# Nanobody substitutions against a HigA family antidote protein

The target was a HigA family addiction module antidote protein from Pseudomonadota.

Target sequence: MPTTSKSPTITKETTTTASTLLPPVHPGEILREEFMLPLALSSNALARAIGVTPARVNDIANEKRGITADTALRLARYFGTTADVWINLQKRFELETARRELGDALARIHPRAA

Starting nanobody, numbered sequentially along the chain: QVQLQESGGGLVQAGGSLRLSCAVSGSFSSILFEGWYRQAPGKQREFVASIRSEGRTNYRDSVKGRFTISRDNAKNTVYLQMNSLKPEDTAVYYCNALVRGASDPSYWDLYWGQGTQVTVSS

Folding the sequences together gives this model.
Amino acid sequence: MPTTSKSPTITKETTTTASTLLPPVHPGEILREEFMLPLALSSNALARAIGVTPARVNDIANEKRGITADTALRLARYFGTTADVWINLQKRFELETARRELGDALARIHPRAA
Amino acid sequence: QVQLQESGGGLVQAGGSLRLSCAVSGSFSSILFEGWYRQAPGKQREFVASIRSEGRTNYRDSVKGRFTISRDNAKNTVYLQMNSLKPEDTAVYYCNALVRGASDPSYWDLYWGQGTQVTVSS
């Protein structure tokens, strides 16, 4: 089964009005498509390199599992970035998924403005 | 701070070609990779192509041999040359880039463009 995240199909012109209407990007898609595949890294090879199980890497790359802080630090060390890359991807995905699931509930909350 | 701007979309007949551009501007120190994704009406977003700073590329299988990603480092611009276009290539195309900030070089983030429409008529 693909990830449990629900991404409503956005087919209208509203992208200019609300950047949050872009489909959520699972960090596993970025890991797989922008890191693993271009560098010819299998799940097994990456798992050995960062000291985790192949199942964990495979589940992340197939968008079935999120990236924890522990994994983010290991990926950052291996790929030469900061852990923030992975944490921000994970948090952005969670926020956008939750925003879409909450829908009208957020609109009913009135900001405590000045 | 960092902005990505796509251009080059439009209407083209099947079998035709288009060249998309994605320019990265703003305050940044380096780019680790740039990529293209697309979303057709009623469908999930899908990966199309990527290029890393060292030149390594990755393509969705359905576009291999038809699409070519390249970059001009002097202009901080990535290009997607799309040849032999098919109606199923019709979508909004979005670029992204993983960018290191200029003022905090320990900070990286992924930025997205606003999208450019590609329509391939049969």

All structures and binding effects here were computed, and none was measured.

## Round 1: R52Y

Binder Arg52, in CDR2, hydrogen-bonded to the backbone of target Glu34 and lay against Pro38 and Leu39. Predicted binding for R52Y came out level with the starting design, which remained the incumbent. Tyrosine kept the backbone bond and the Pro38 contact and added another bond to target Glu34, but it let go of Leu39, and some contacts elsewhere lapsed. The positive charge therefore seemed dispensable.

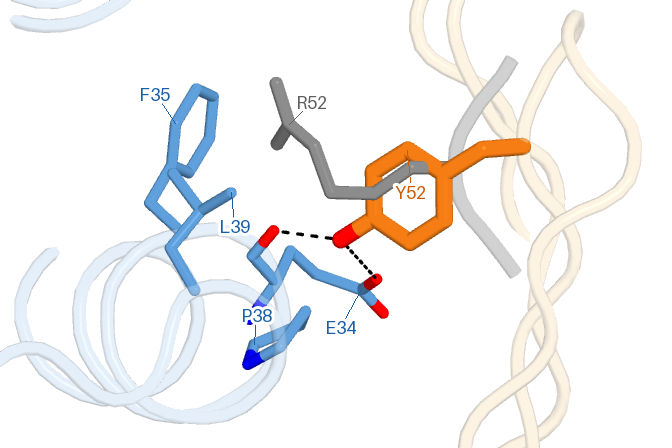
R52Y beside target Glu34, Phe35, Pro38 and Leu39, with the old side chain gray, the new one orange and the target blue. In every panel, a dashed line is a polar contact in that particular model; the text follows the consensus of the predictions, so the two can differ.

## Round 2: L110D

Binder Leu110, in CDR3, rested on target Ile30 and Leu89. The model said L110D greatly weakened the interface, and it was dropped. The variant could not be placed reliably on the target. A carboxylate between two aliphatic side chains would probably give up its water with no polar partner in return.

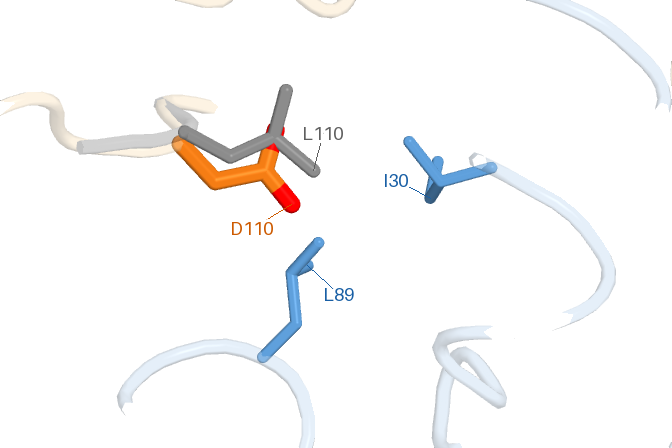
L110D laid onto the earlier pose, with target Ile30 and Leu89.

## Round 3: N58A

Binder Asn58, in CDR2, hydrogen-bonded to the side chain and backbone of target Glu33 and touched Leu37 and Pro38. As a result of N58A, predicted affinity increased, and the variant became the incumbent.

Alanine gave up both bonds but kept the nonpolar contacts. Elsewhere, binder Phe47 reached target Leu37 and binder Asn96 bonded to target Glu34, while binder Arg45 left Pro23. Exposed hydrogen bonds often earn little because water competes for them, so a small methyl group may simply have suited this hydrophobic spot better.

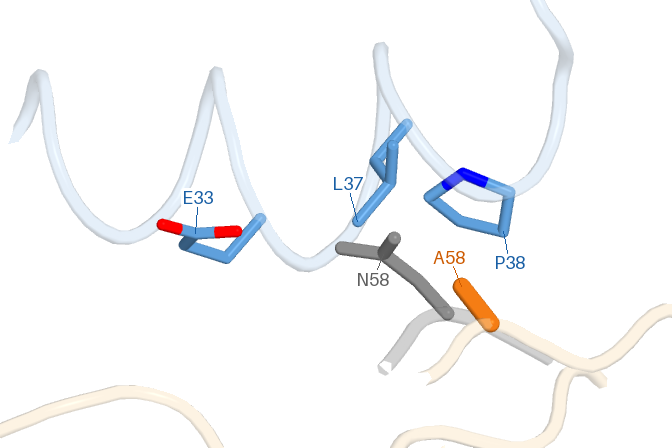
N58A with target Glu33, Leu37 and Pro38.

## Round 4: G35R

Binder Gly35, in CDR1, only grazed target Glu34. G35R left predicted affinity severely compromised and was discarded. Arginine formed a salt bridge with target Glu29, but the pose shifted, binder Tyr37 lost its hold on target Glu34, and binder Phe33 moved from Phe35 to Ile30. There was probably too little room for a long side chain, however attractive its charge.

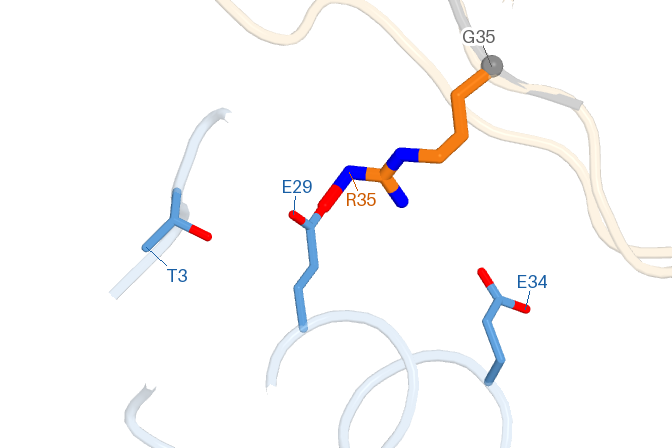
G35R with target Thr3, Glu29 and Glu34, the old binder laid onto the new pose.

## Round 5: Y111D

Binder Tyr111, in CDR3, had no consistent partner on the target. The computed effect of Y111D on binding was negative, so tyrosine stayed. Aspartate did not engage the target either, leaving the loss unexplained by contacts. The ring may have helped support the loop.

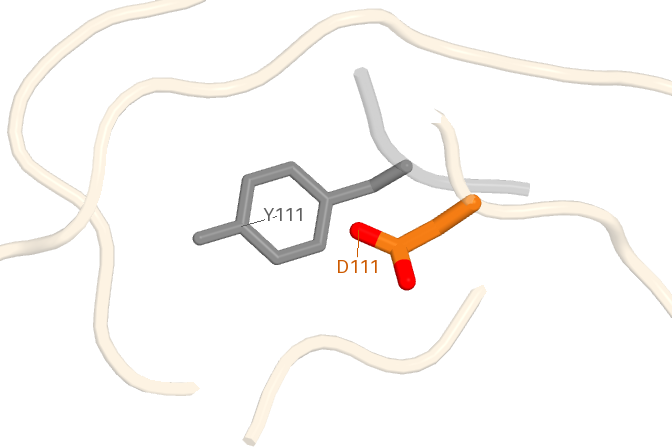
Y111D, with no target residue close enough to draw.

## Round 6: E54A + T57I

In the binder's CDR2, Glu54 brushed target Leu39 and Thr57 brushed Pro38. Predicted binding for E54A + T57I fell far below the incumbent's, and neither was kept. No dependable binding arrangement emerged. Such faint original contacts did not account for the loss, and the blame could not be divided between the substitutions.

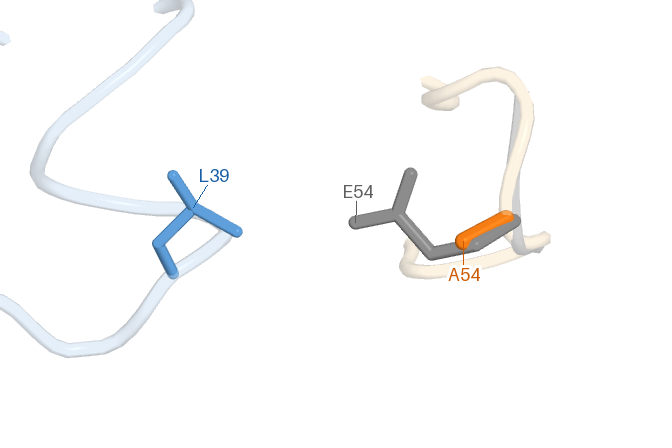
E54A laid onto the earlier pose, with target Leu39.

## Round 7: F33P

Binder Phe33, in CDR1, lay against Glu34 and Phe35 on a target helix. According to the model, F33P weakened the interface drastically, and it was rejected. Proline made no lasting contact, and the nanobody took up a different pose. Losing the aromatic contact was a likely cause, though proline also removes a backbone NH and could have distorted the binder.

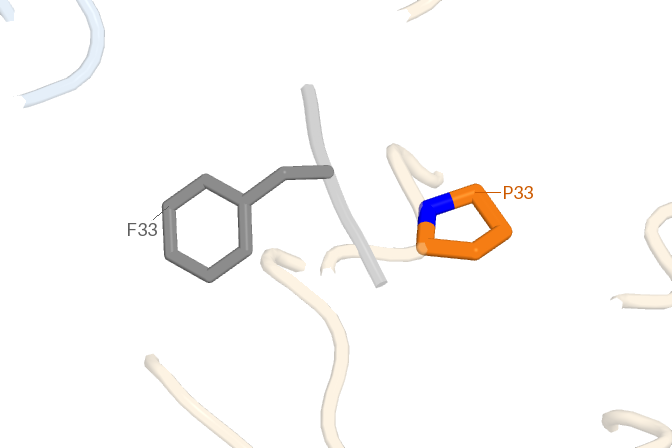
F33P with the old binder laid onto the new pose and no target residue close enough to draw.

## Round 8: S106R

Binder Ser106, in CDR3, sat just within reach of target Thr82. With S106R, expected affinity decreased, so serine stayed. The new residue hydrogen-bonded to Thr82 through its backbone, which needs no arginine side chain. The added bulk and charge apparently bought nothing, although the contacts did not show why they hurt.

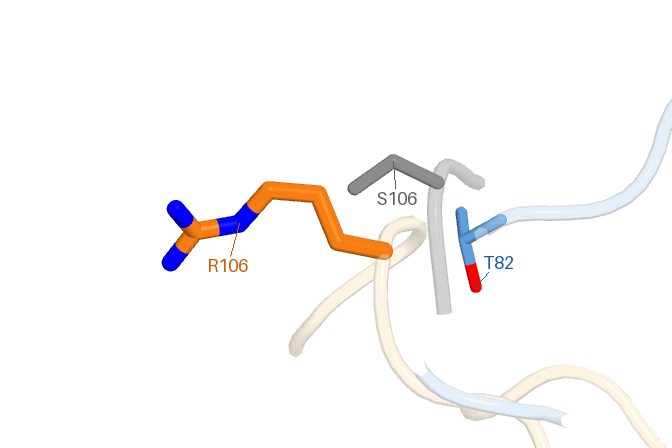
S106R with target Thr82.

## Round 9: E34Y + R52Y

Binder Glu34, in CDR1, was in marginal contact with the target's own Glu34. Binder Arg52 still bonded to that target residue's backbone and touched Pro38 and Leu39. Predicted affinity for E34Y + R52Y was improved, and the pair joined N58A in the incumbent.

Binder Tyr34 remained a marginal contact, while Tyr52 kept the backbone bond and Pro38. The pose shifted, bringing binder Arg56 onto target Pro38 and binder Tyr107 onto Asp84. Removing a negative charge near an acidic helix may have helped. Still, E34Y was never tested alone, and R52Y had been neutral only before N58A, so the credit belonged to the pair.

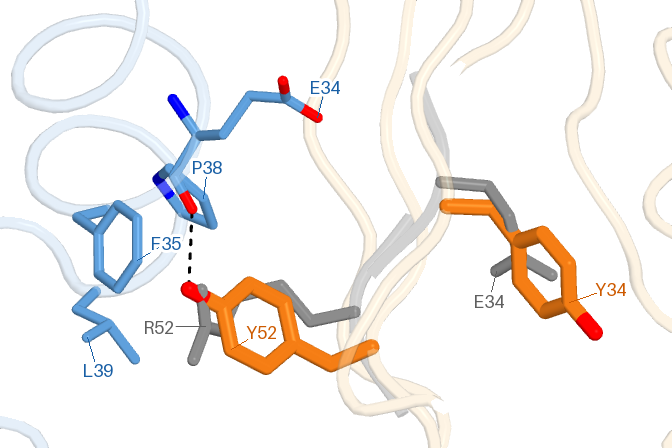
E34Y + R52Y with target Glu34, Phe35, Pro38 and Leu39.

## Round 10: N96Q + L110I

In the binder's CDR3, Asn96 hydrogen-bonded to target Glu34 and Leu110 rested on Ile30. The modelled effect of N96Q + L110I was strongly negative, and the incumbent stood.

The longer glutamine lost the bond and merely skimmed target Ile30 and Glu34, while isoleucine touched Ile30 and Leu89. In the shifted pose, binder Tyr107 lost target Asp84 and Asn88, and binder Arg45 lost its bond to the Pro24 backbone. Either substitution could have upset the fit.

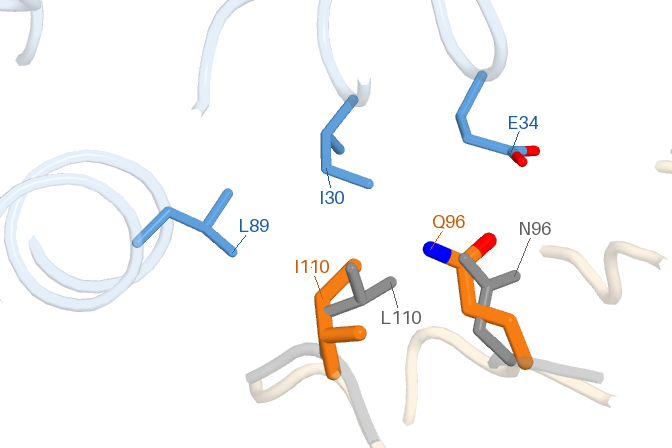
N96Q + L110I with target Ile30, Glu34 and Leu89.

## Round 11: L110I

This time only binder Leu110, the partner of target Ile30, was changed. Predicted binding for L110I showed a large loss against the incumbent, so leucine stayed. Isoleucine met target Val85 instead of Ile30, the pose moved, and binder Trp108 came off Thr82 and Val85.

Isoleucine is as hydrophobic as leucine but branches closer to the backbone, so shape was the likely problem. It could have explained the previous round by itself, leaving N96Q unjudged.

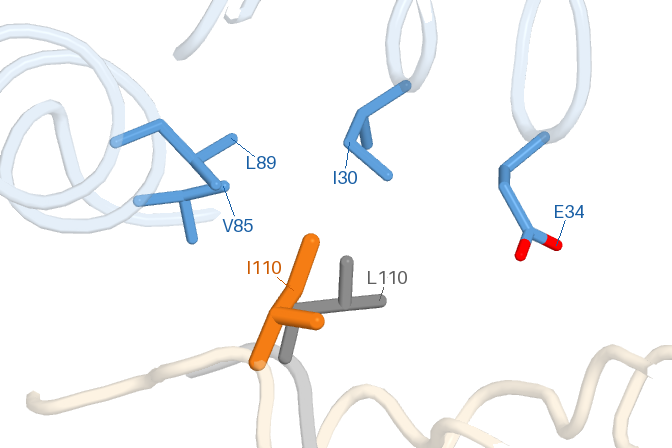
L110I with target Ile30, Glu34, Val85 and Leu89.

## Round 12: Y107V + W108F

Binder Tyr107 lay against target Asp84 and hydrogen-bonded to Asn88, while its CDR3 neighbor Trp108 covered Thr81, Thr82 and Val85. The model said Y107V + W108F badly weakened the interface, and the pair was dropped. It found no convincing placement for the variant. Both side chains shrank and lost their hydrogen-bonding groups, plausibly leaving too little to grip this patch, but their separate costs were unknown.

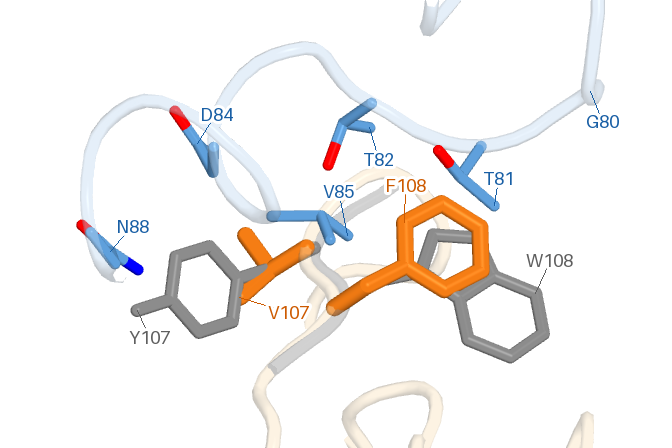
Y107V + W108F laid onto the earlier pose, with target Gly80, Thr81, Thr82, Asp84, Val85 and Asn88.

## Round 13: D109E

Binder Asp109, in CDR3, formed a salt bridge with target Arg92. As a result of D109E, computed affinity dropped sharply, and aspartate was retained.

Glutamate kept the bridge, but the pose shifted. Despite some new contacts, the binder's framework lost ground, with Gln39 leaving target Pro23 and Arg45 leaving Pro24 and Val25. Accommodating one extra methylene may have displaced the nanobody enough to loosen these distant contacts.

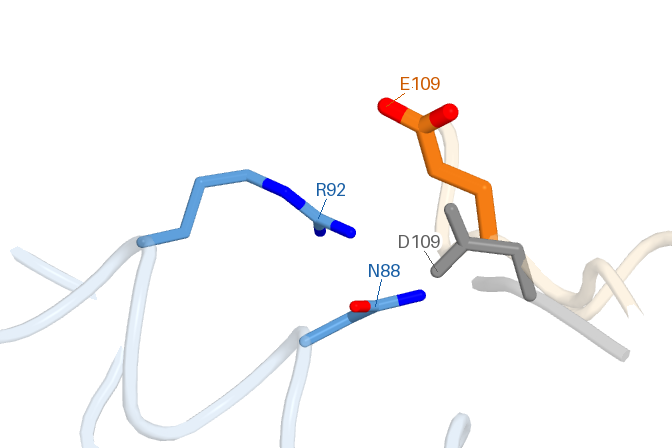
D109E with target Asn88 and Arg92.

## Round 14: S106Y + Y107V

Binder Ser106 now bonded to target Thr82 through its backbone, and Tyr107 engaged Asp84 and Asn88. Predicted affinity for S106Y + Y107V was heavily compromised, and neither was carried forward. In the shifted pose both new residues only skirted the target, and their hydrogen bonds were gone. A tyrosine one position earlier apparently could not stand in for Tyr107, though neither substitution was tested alone.

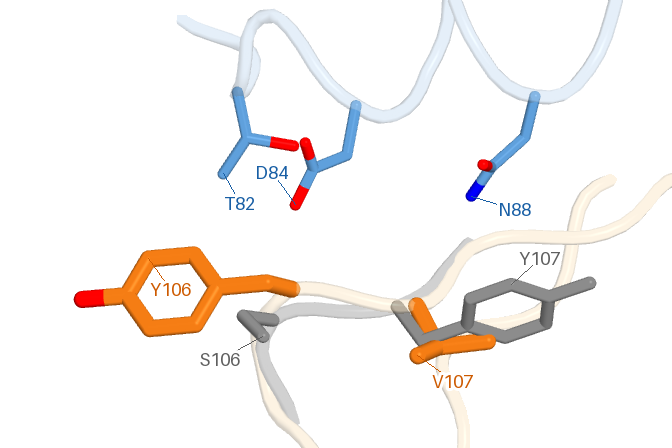
S106Y + Y107V with target Thr82, Asp84 and Asn88, the old binder laid onto the new pose.

## Round 15: L110W

Binder Leu110 still sat against target Ile30. The predicted effect of L110W on binding was very negative, and it was discarded. The model could not settle on a bound position. The indole was probably too large, which, together with the aspartate and isoleucine results, suggested a site selective for both nonpolar character and shape.

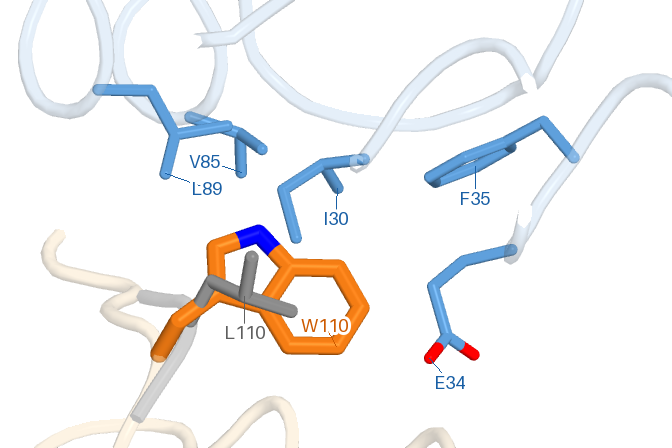
L110W with target Ile30, Glu34, Phe35, Val85 and Leu89.

## Round 16: R56G + L110I

Binder Arg56, in CDR2, lay along target Pro38 and Leu39, and Leu110 touched Ile30. Predicted binding for R56G + L110I was below that of the incumbent, which stayed.

Glycine hardly reached Pro38, while isoleucine contacted Ile30 and Leu89. The pose shifted, with binder Gly35 and Ser50 gaining hydrogen bonds and Tyr52 and Ser106 losing theirs. The loss was milder than with L110I alone, so glycine may have let the binder accommodate isoleucine better. That did not establish any benefit alongside leucine.

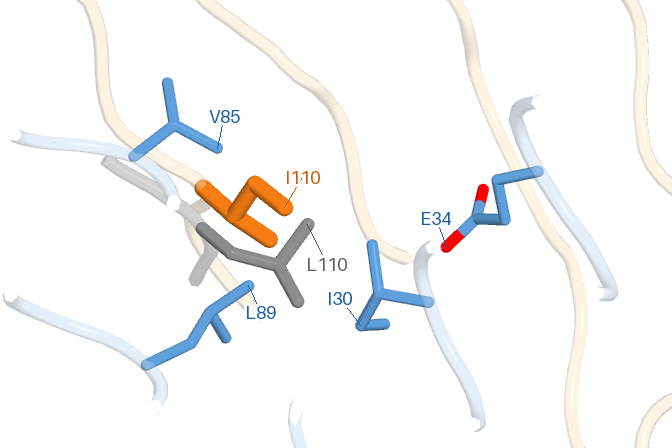
L110I with target Ile30, Glu34, Val85 and Leu89.

## Round 17: D104Y

Binder Asp104, in CDR3, made no persistent contact with the target. The model said D104Y strengthened the interface, and it was kept.

Tyrosine also stayed clear of the target. The pose shifted, binder Gln39 left target Pro23, and binder Ser106 and Tyr107 lost their bonds to Thr82 and Asn88. The contacts did not explain the gain, which might have come from an altered loop shape or reduced negative charge.

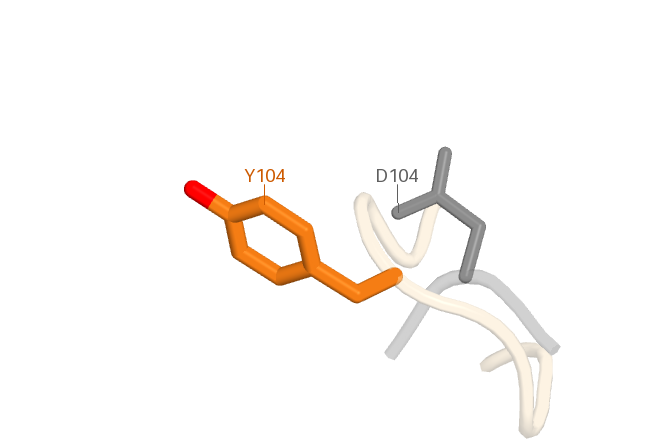
D104Y, with no target residue close enough to draw.

## The best design and what the target wants

The best design carried E34Y + R52Y + N58A + D104Y. It had a confidently modelled interface and was predicted to bind far better than the starting nanobody.

Final sequence: QVQLQESGGGLVQAGGSLRLSCAVSGSFSSILFYGWYRQAPGKQREFVASIYSEGRTAYRDSVKGRFTISRDNAKNTVYLQMNSLKPEDTAVYYCNALVRGASYPSYWDLYWGQGTQVTVSS

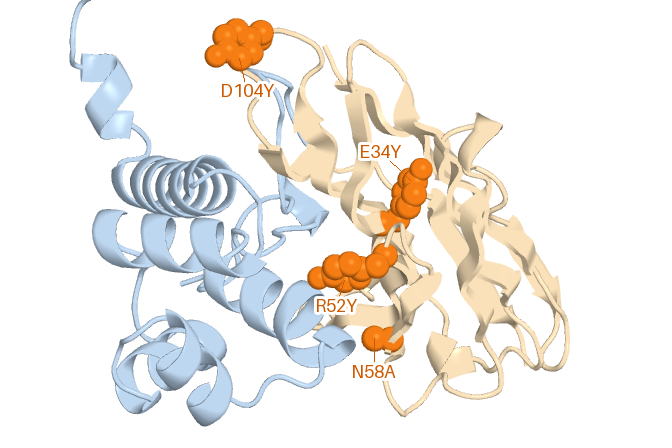
The final complex, with the target pale blue, the binder pale orange and the substituted side chains as orange spheres.

In CDR3, the predictions favored leucine at binder position 110 against target Ile30, and the short Asp109 against Arg92 and Asn88. They also supported keeping Tyr107 and Trp108 over the target's Thr81 to Asp84 stretch, although that evidence came from paired substitutions.

Along the target helix bearing Glu34, the predictions favored aromatic Phe33 against target Phe35, room left free by binder Gly35, and small, nonpolar Ala58 against Leu37 and Pro38. Binder position 52 accepted arginine or tyrosine, both of which bonded to the target backbone. Binder Tyr37 and Asn96 supplied hydrogen bonds to target Glu34. Framework Arg45 paired with target Glu29, and Phe47, Tyr94 and Trp112 covered nonpolar target surface, but the framework was never varied.

The predictions argued against charge, extra bulk or early branching at binder position 110, a longer acid at 109, proline at 33 and arginine at 35 or 106. Away from direct contact, they preferred tyrosine to aspartate at both 104 and 111. Overall, they favored preserving the close nonpolar fit over adding a salt bridge or hydrogen bond.